# A minibinder against a helical surface of KorA

The binder covers a largely nonpolar surface of KorA, a transcriptional regulator from Alcaligenaceae. Helical stretches near the two ends of the target sequence form this surface, with charged side chains and a neighboring loop around it.

Target sequence: MTDQQFDLITGLLRMTSGPILTAARLVLVAGERQADAAREAGCRPNHLARAVAQINDAHDKIKQAYKIA

Starting minibinder, 79 residues: SSSSMSFEELVELLRNIVKLQIKDEKEVEEIIENFKKEAKKNGVKEGIKEFIKELEKKAGISKKTAEALEKFLESAISN

In silico complex, binder last:
Amino acid sequence: MTDQQFDLITGLLRMTSGPILTAARLVLVAGERQADAAREAGCRPNHLARAVAQINDAHDKIKQAYKIA
Amino acid sequence: SSSSMSFEELVELLRNIVKLQIKDEKEVEEIIENFKKEAKKNGVKEGIKEFIKELEKKAGISKKTAEALEKFLESAISN
């Protein structure tokens, strides 16, 4: 997932900026492990996992209508 | 690949975006039908602009998100 896609999806989901969103970007854009990202950003791992799942679900729904080049 | 998105694929993309914002399925379909009307009348680019204005009004997406969405959709139809 690109930074532009992350910004669009999290904006559409109205996710609040903060530790959870910072960690989710580390996971989904930078490719960090969830445990490492949660520790680095200072958020609870179960809240991060929930946010990552929500963002991936929204991305999949948008992506299924979008062709892969 | 250089293939462009079909109109039907665009409609489904827009529907999925609206469904993230609005739970009332009647309102979702109203927004989609308004897009189809505008696109048929004034072209797809103008339809997208009106679609985004309607989301700002009815769903309350931020100006920043609206601008990002417009850039994303215009890029998708230009390829």

One stretch of the target supplies D7, L8, G11, L12 and L13, followed by R14 in the loop. The other supplies A58, K61, I62, A65 and Y66. The starting binder meets both mainly through its helices 1 and 4.

All structures here, and all verdicts on whether binding rises, falls or holds, are computed rather than measured. Each candidate is made from the current lead, the best design so far, and compared with it.

## Helix 4 beside target residues D7 to L12

The T65S candidate looks like a worse binder than the starting design in the prediction. Binder T65 rests against target G11 and L12, and serine keeps its hydroxyl but lacks its methyl group. That methyl may contribute to the fit, although the candidate has no reliable bound model in which to check.

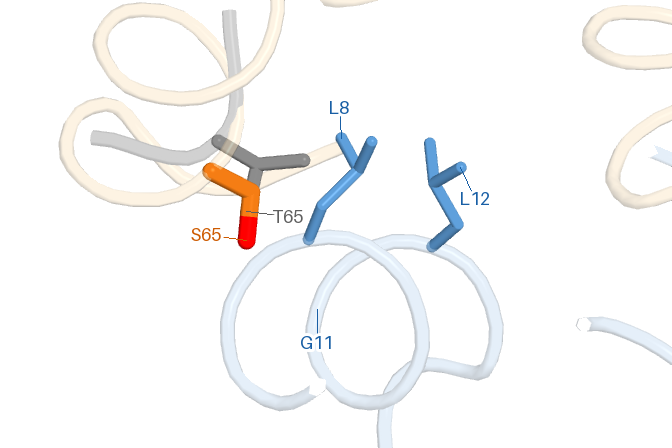
Binder swap T65S near target L8, G11 and L12, with the old side chain in gray, the new one in orange and target residues in blue. Each close-up shows one of several predicted models, with close polar atoms joined by dashes; the text follows the consensus of the predictions, so the two can differ.

The predicted effect of A68M on binding is an improvement. Binder A68 only grazes target L8, whereas methionine lies against both D7 and L8. The longer, flexible side chain probably covers surface that alanine cannot reach. Although binder Q21 loses its hydrogen bond to target R14, this candidate becomes the current lead.

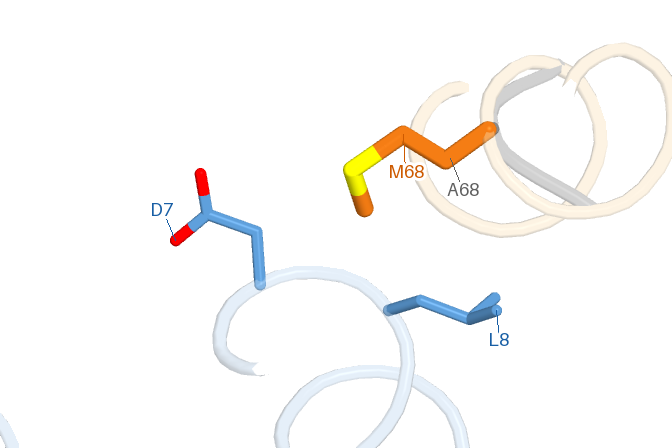
Binder swap A68M with target D7 and L8.

## Side chains across the nonpolar face

The binder with L13I is a computed hit comparable to the current lead. In helix 1, binder L13 touches target I62, A65 and Y66, and isoleucine retains only A65. The hydrogen bond from binder Q21 to target R14 returns, perhaps offsetting the reduced packing. The swap is not kept.

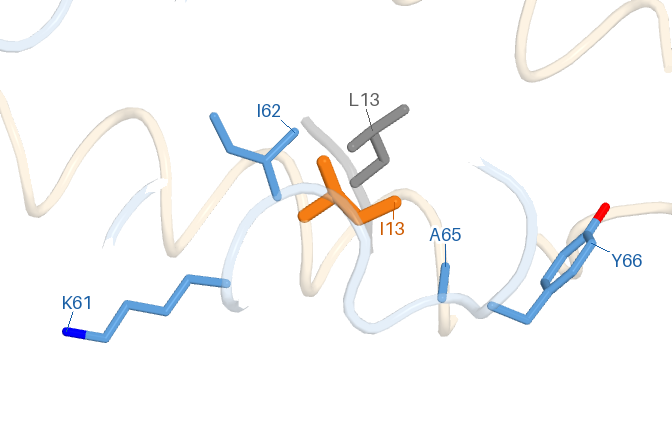
Binder swap L13I with target K61, I62, A65 and Y66.

When L69G is introduced, the complex is predicted to be far weaker. Binder L69 in helix 4 sits against target L8, and the glycine candidate cannot be placed on the target with confidence. Glycine removes the nonpolar side chain and tends to destabilize helices, so both effects may contribute.

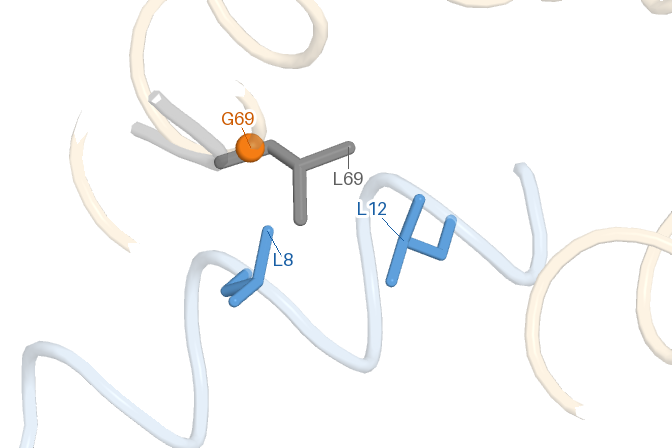
Binder swap L69G with target L8 and L12.

The T65F candidate loses a great deal of predicted affinity. No dependable bound arrangement replaces the threonine's fit against target G11 and L12. Because G11 has no side chain, binder position 65 probably lies close to the target backbone, with too little room for an aromatic ring.

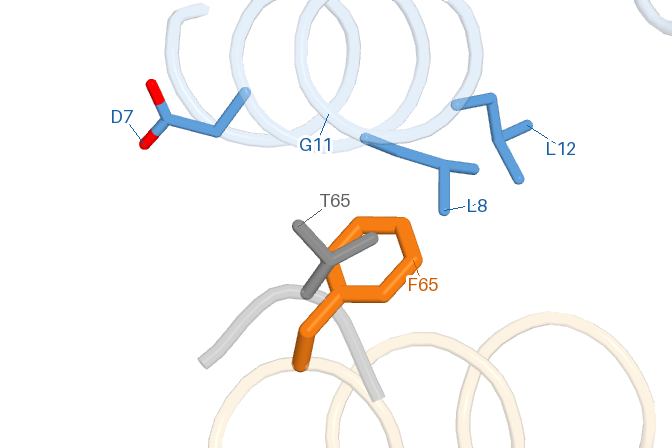
Binder swap T65F with target D7, L8, G11 and L12.

As modelled, the L13Y candidate looks like a worse binder than the current lead. The leucine contacts target I62, A65 and Y66, while the tyrosine candidate's placement is uncertain. A bulkier, rigid side chain with a polar tip may suit this nonpolar patch less well.

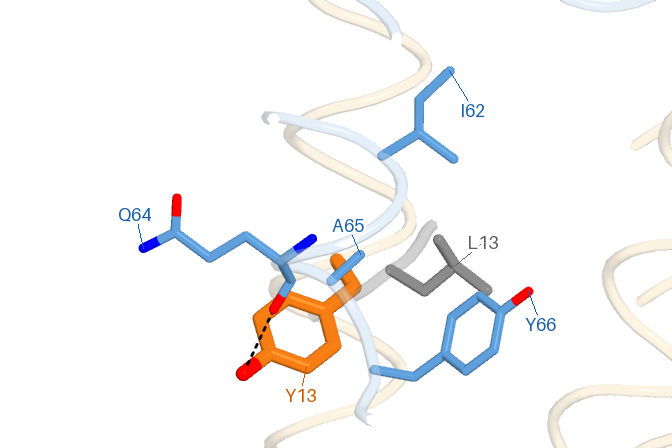
Binder swap L13Y with target I62, Q64, A65 and Y66.

## Binder loops at the periphery

The computed effect of M5F on binding is neutral. Binder M5 leans on target Y66 from a loop, and phenylalanine makes no lasting target contact. This suggests that the methionine contact contributes little. The current lead keeps M5.

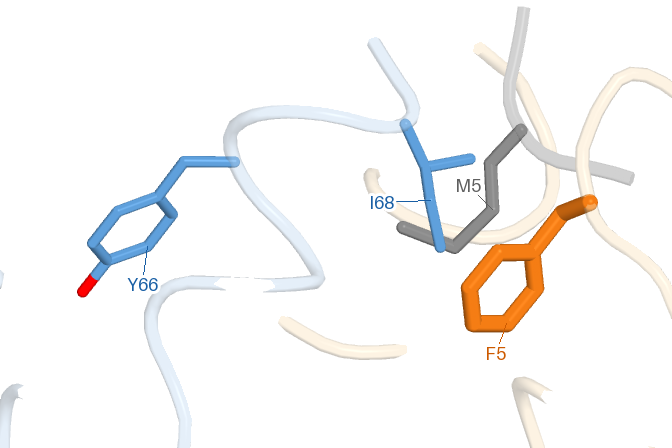
Binder swap M5F with target Y66 and I68.

With I22K, the binder is a stronger predicted hit than the current lead. Neither residue at this loop position holds a contact with the target, and binder Q21 stops packing against target L12, so the contacts do not explain the gain. The candidate becomes the current lead, carrying A68M and I22K.

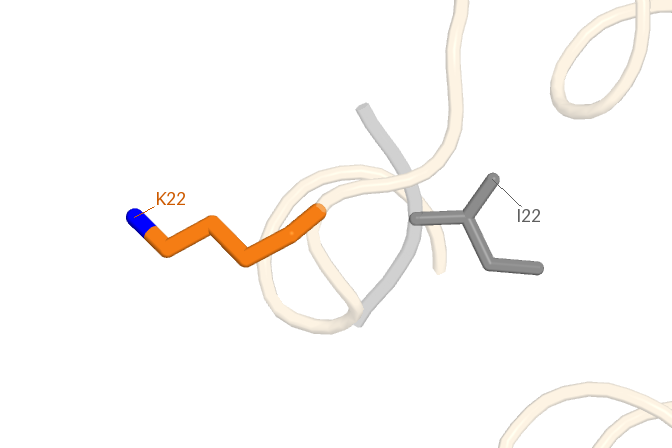
Binder swap I22K, with the old binder laid onto the new pose and no target residue close enough to be drawn.

## Helix 4 and the polar contacts around it

When N16D, T65I and F72Y are introduced together, the modelled complex is far weaker. Binder N16 lies against target K61 and hydrogen-bonds to its backbone, whereas aspartate, whose side chain cannot donate such a bond, hardly reaches K61. Binder I65 retains target G11 and L12, and Y72 retains target L8 and Y66 but loses A65. The lost contacts may matter, but no single swap can be blamed.

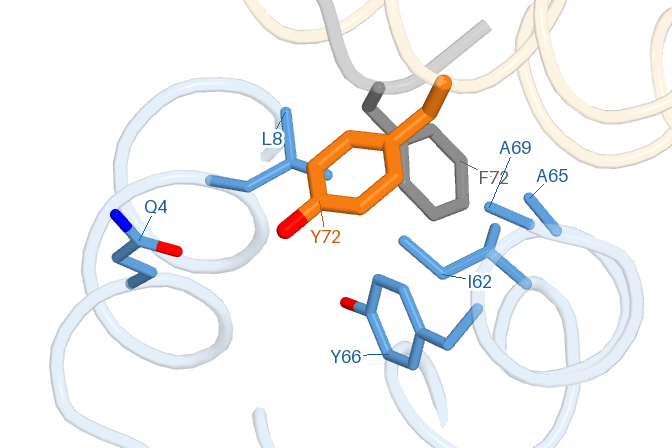
Binder swap F72Y with target Q4, L8, I62, A65, Y66 and A69.

The candidate combining T65N, M68R and S75W loses predicted affinity. Binder N65 gains a hydrogen bond to the backbone of target G11 but leaves L12. Binder R68 still covers target D7 and L8, W75 newly reaches target Y66, and binder I17 settles against target L12. Placing more polar groups beside the target's leucines may cost more than these additions return, though the swaps are not separated.

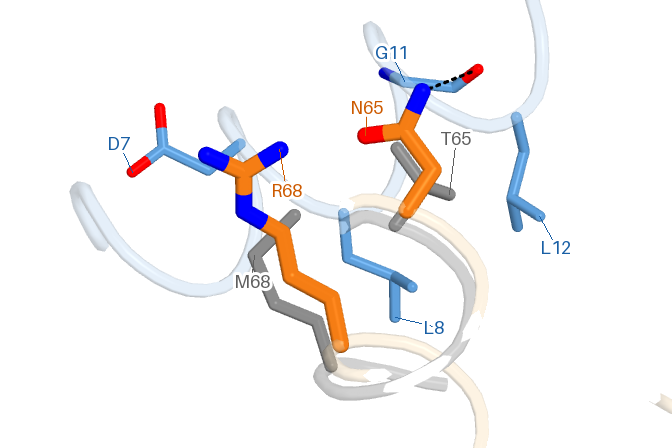
Binder swaps T65N and M68R with target D7, L8, G11 and L12.

The candidate with Q21R, A59R and F72R looks like a worse binder in the prediction. Binder R21 hydrogen-bonds to the backbone of target L13 instead of L12 and lies against target L13 and R14, bringing like charges together. Binder R59 keeps the backbone hydrogen bond to target R14, while R72 retains target Y66 but loses L8 and A65. Binder I17, L20 and I61 all gain contact with target L12. Charge repulsion and lost packing at position 72 are both plausible causes.

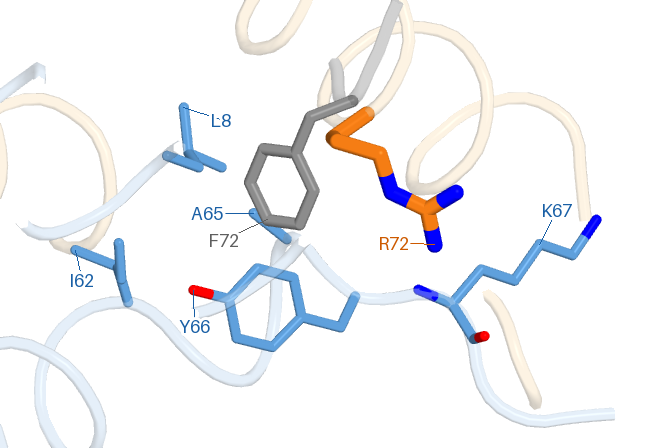
Binder swap F72R with target L8, I62, A65, Y66 and K67.

## Helix 1 and neighboring contacts

The predicted effect of E12D, judged against the current lead, is neutral. Neither acid at binder position 12 engages the target steadily, so shortening the side chain while preserving its charge probably changes little. The swap is not carried forward.

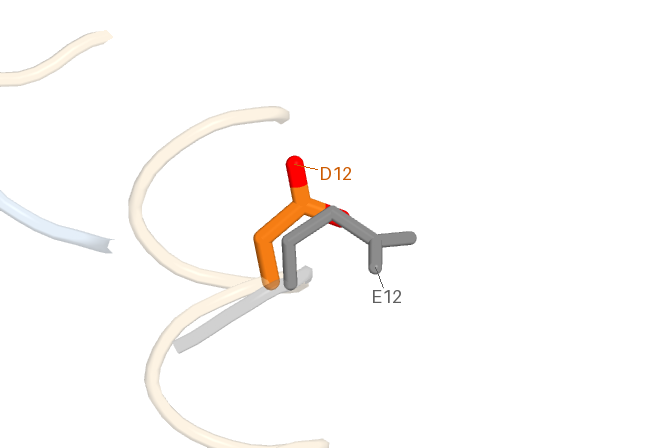
Binder swap E12D, with no target residue near enough to be drawn.

The binder with I17Y, G60Q and T65H is a far weaker computed hit. In the current lead, binder I17 brushes target L12 and I62, G60 brushes target R14, and T65 sits on target G11 and L12. The candidate yields no trustworthy complex. All three swaps add bulk, and a ring at position 65 recalls T65F, but their separate effects are unknown.

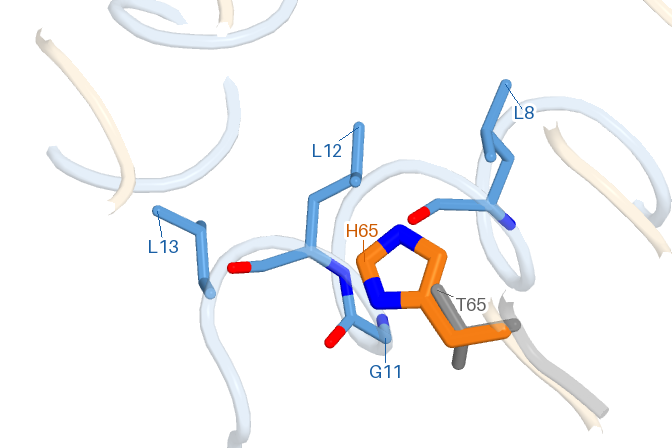
Binder swap T65H, with the variant laid onto the earlier design's pose, beside target L8, G11, L12 and L13.

When I17A is introduced, the complex is expected to be weaker. Isoleucine lightly touches target L12 and I62, and alanine keeps only a faint contact with I62. Binder L20 now meets target L12, apparently without making up the difference. Even loosely packed, I17 may fill useful space between the helices.

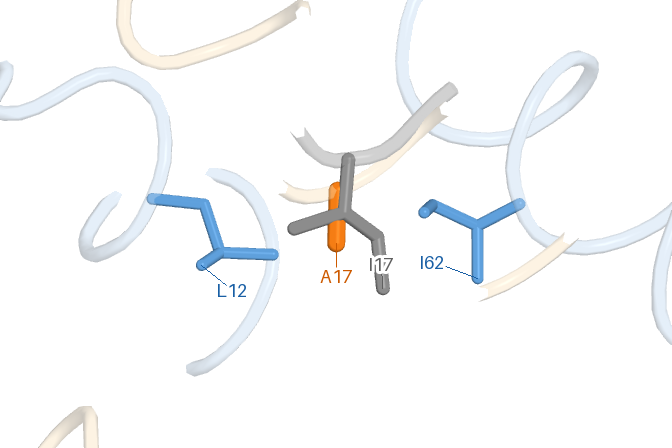
Binder swap I17A with target L12 and I62.

The L13Y candidate, now made in the lead carrying I22K, loses much of its predicted affinity. Tyrosine keeps the leucine's contacts with target I62 and A65 and adds Y66. Binder E9 also reaches target I68, and binder I17 reaches target L12. These gains do not explain the loss, although it agrees in direction with the earlier L13Y result.

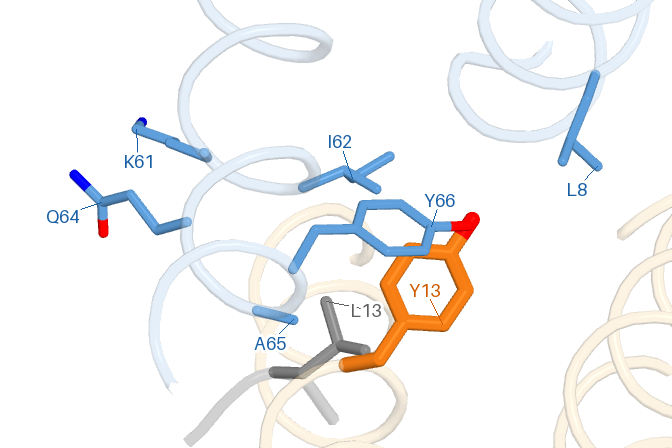
Binder swap L13Y with target L8, K61, I62, Q64, A65 and Y66.

The combined effect of N16V, N34D and I77V on predicted binding is an improvement. Binder V16 gives up the asparagine's hydrogen bond to the backbone of target K61 but nestles against K61, I62 and A65. Binder positions 34 and 77 have no stable target contact before or after. Elsewhere, binder I17 gains target L12 and A76 gains target Y66, while binder L13 loses target I62. Broader nonpolar packing at position 16 is a reasonable explanation, but no candidate isolates it. All three swaps enter the current lead.

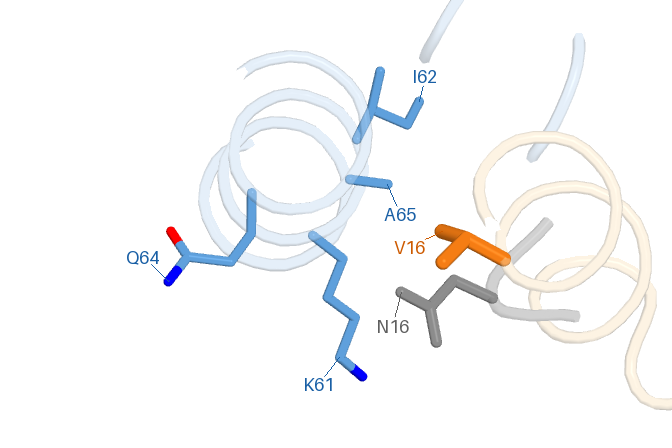
Binder swap N16V with target K61, I62, Q64 and A65.

## Packing around target I62 and Y66

With L20A, the binder is a far weaker predicted hit than the current lead. Binder L20 spans target A58 and I62, and alanine maintains neither contact. The leucine's reach appears necessary to cover this part of the target helix. Binder L13 regains target I62, but this does not rescue the candidate.

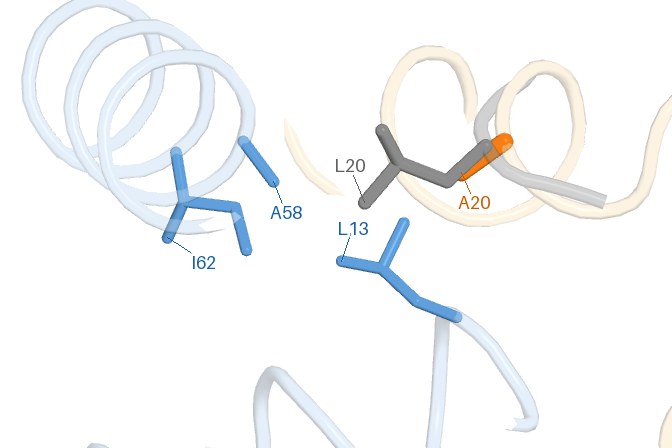
Binder swap L20A with target L13, A58 and I62.

When I17M, F72A and A76L are introduced, the computed complex is far weaker. Binder M17 only skims target L12, where isoleucine fits closely. Binder A72 loses target I62 and scarcely reaches L8, L76 remains against target Y66, and binder T65 loses target L12. Removing the ring that bridges the two target stretches is a likely contributor, though the other swaps may share responsibility.

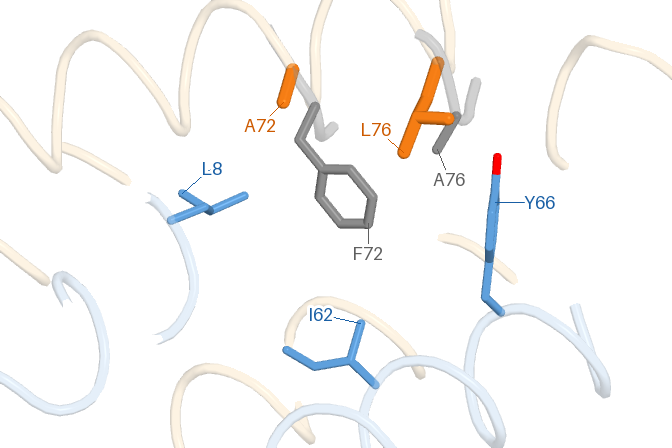
Binder swaps F72A and A76L with target L8, I62 and Y66.

The L13I candidate, made from the lead that now carries V16, loses predicted affinity. Isoleucine keeps the contact with target A65 and adds Y66, but binder L20 comes away from target I62. The branched side chain may disturb how helix 1 sits. The same swap is neutral in an earlier lead, so its effect seems to depend on the surrounding sequence.

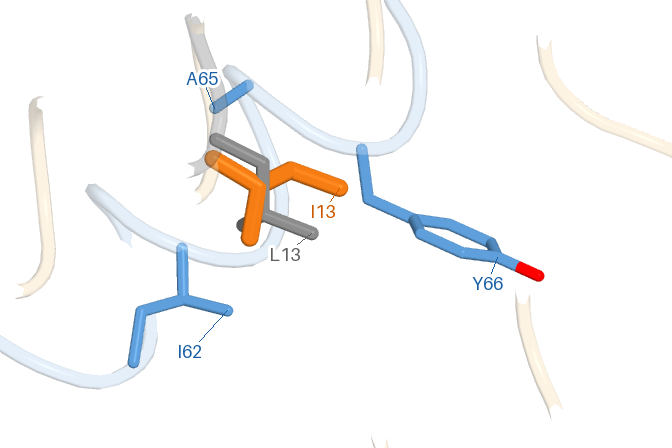
Binder swap L13I with target I62, A65 and Y66.

## The whole interface

The best design overall carries N16V, I22K, N34D, A68M and I77V. It is predicted to bind far better than the starting design, and its interface is modelled with moderate confidence.

Final sequence: SSSSMSFEELVELLRVIVKLQKKDEKEVEEIIEDFKKEAKKNGVKEGIKEFIKELEKKAGISKKTAEMLEKFLESAVSN

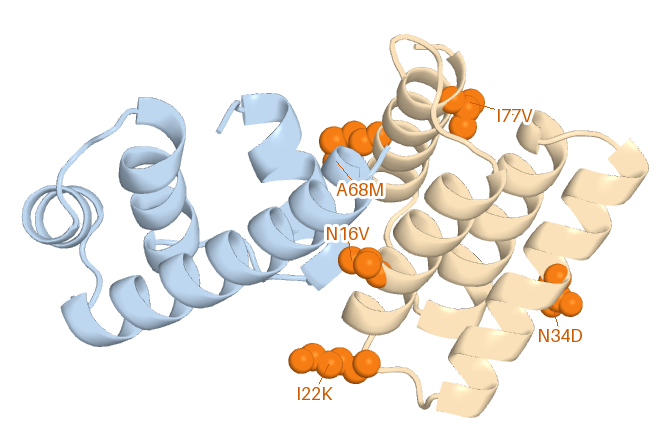
The whole final complex, with the target in pale blue, the binder in pale orange and side chains that differ from the start as orange spheres.

The predictions favor a binder that covers target L8, L12, I62 and their neighbors with nonpolar side chains of fitting size. Single swaps give the strongest support to leucine at binder position 20, against target A58 and I62, and at position 69, against target L8. They also favor methionine at 68, isoleucine at 17, leucine at 13 and compact threonine at 65. Valine at 16 and phenylalanine at 72 are supported only by combined swaps, and lysine at 22 is favored without a steady target contact. At the polar edge, binder Q21 and the backbone of A59 hydrogen-bond to target R14 in the final model.

The predictions disfavor trimming binder positions 17, 20, 65 or 69 and placing aromatic rings at 13 or 65. Less certainly, they disfavor replacing the phenylalanine at 72 or setting a positive charge beside target R14. Added contacts alone do not reliably raise predicted affinity, and the size and shape of each side chain appear to matter more.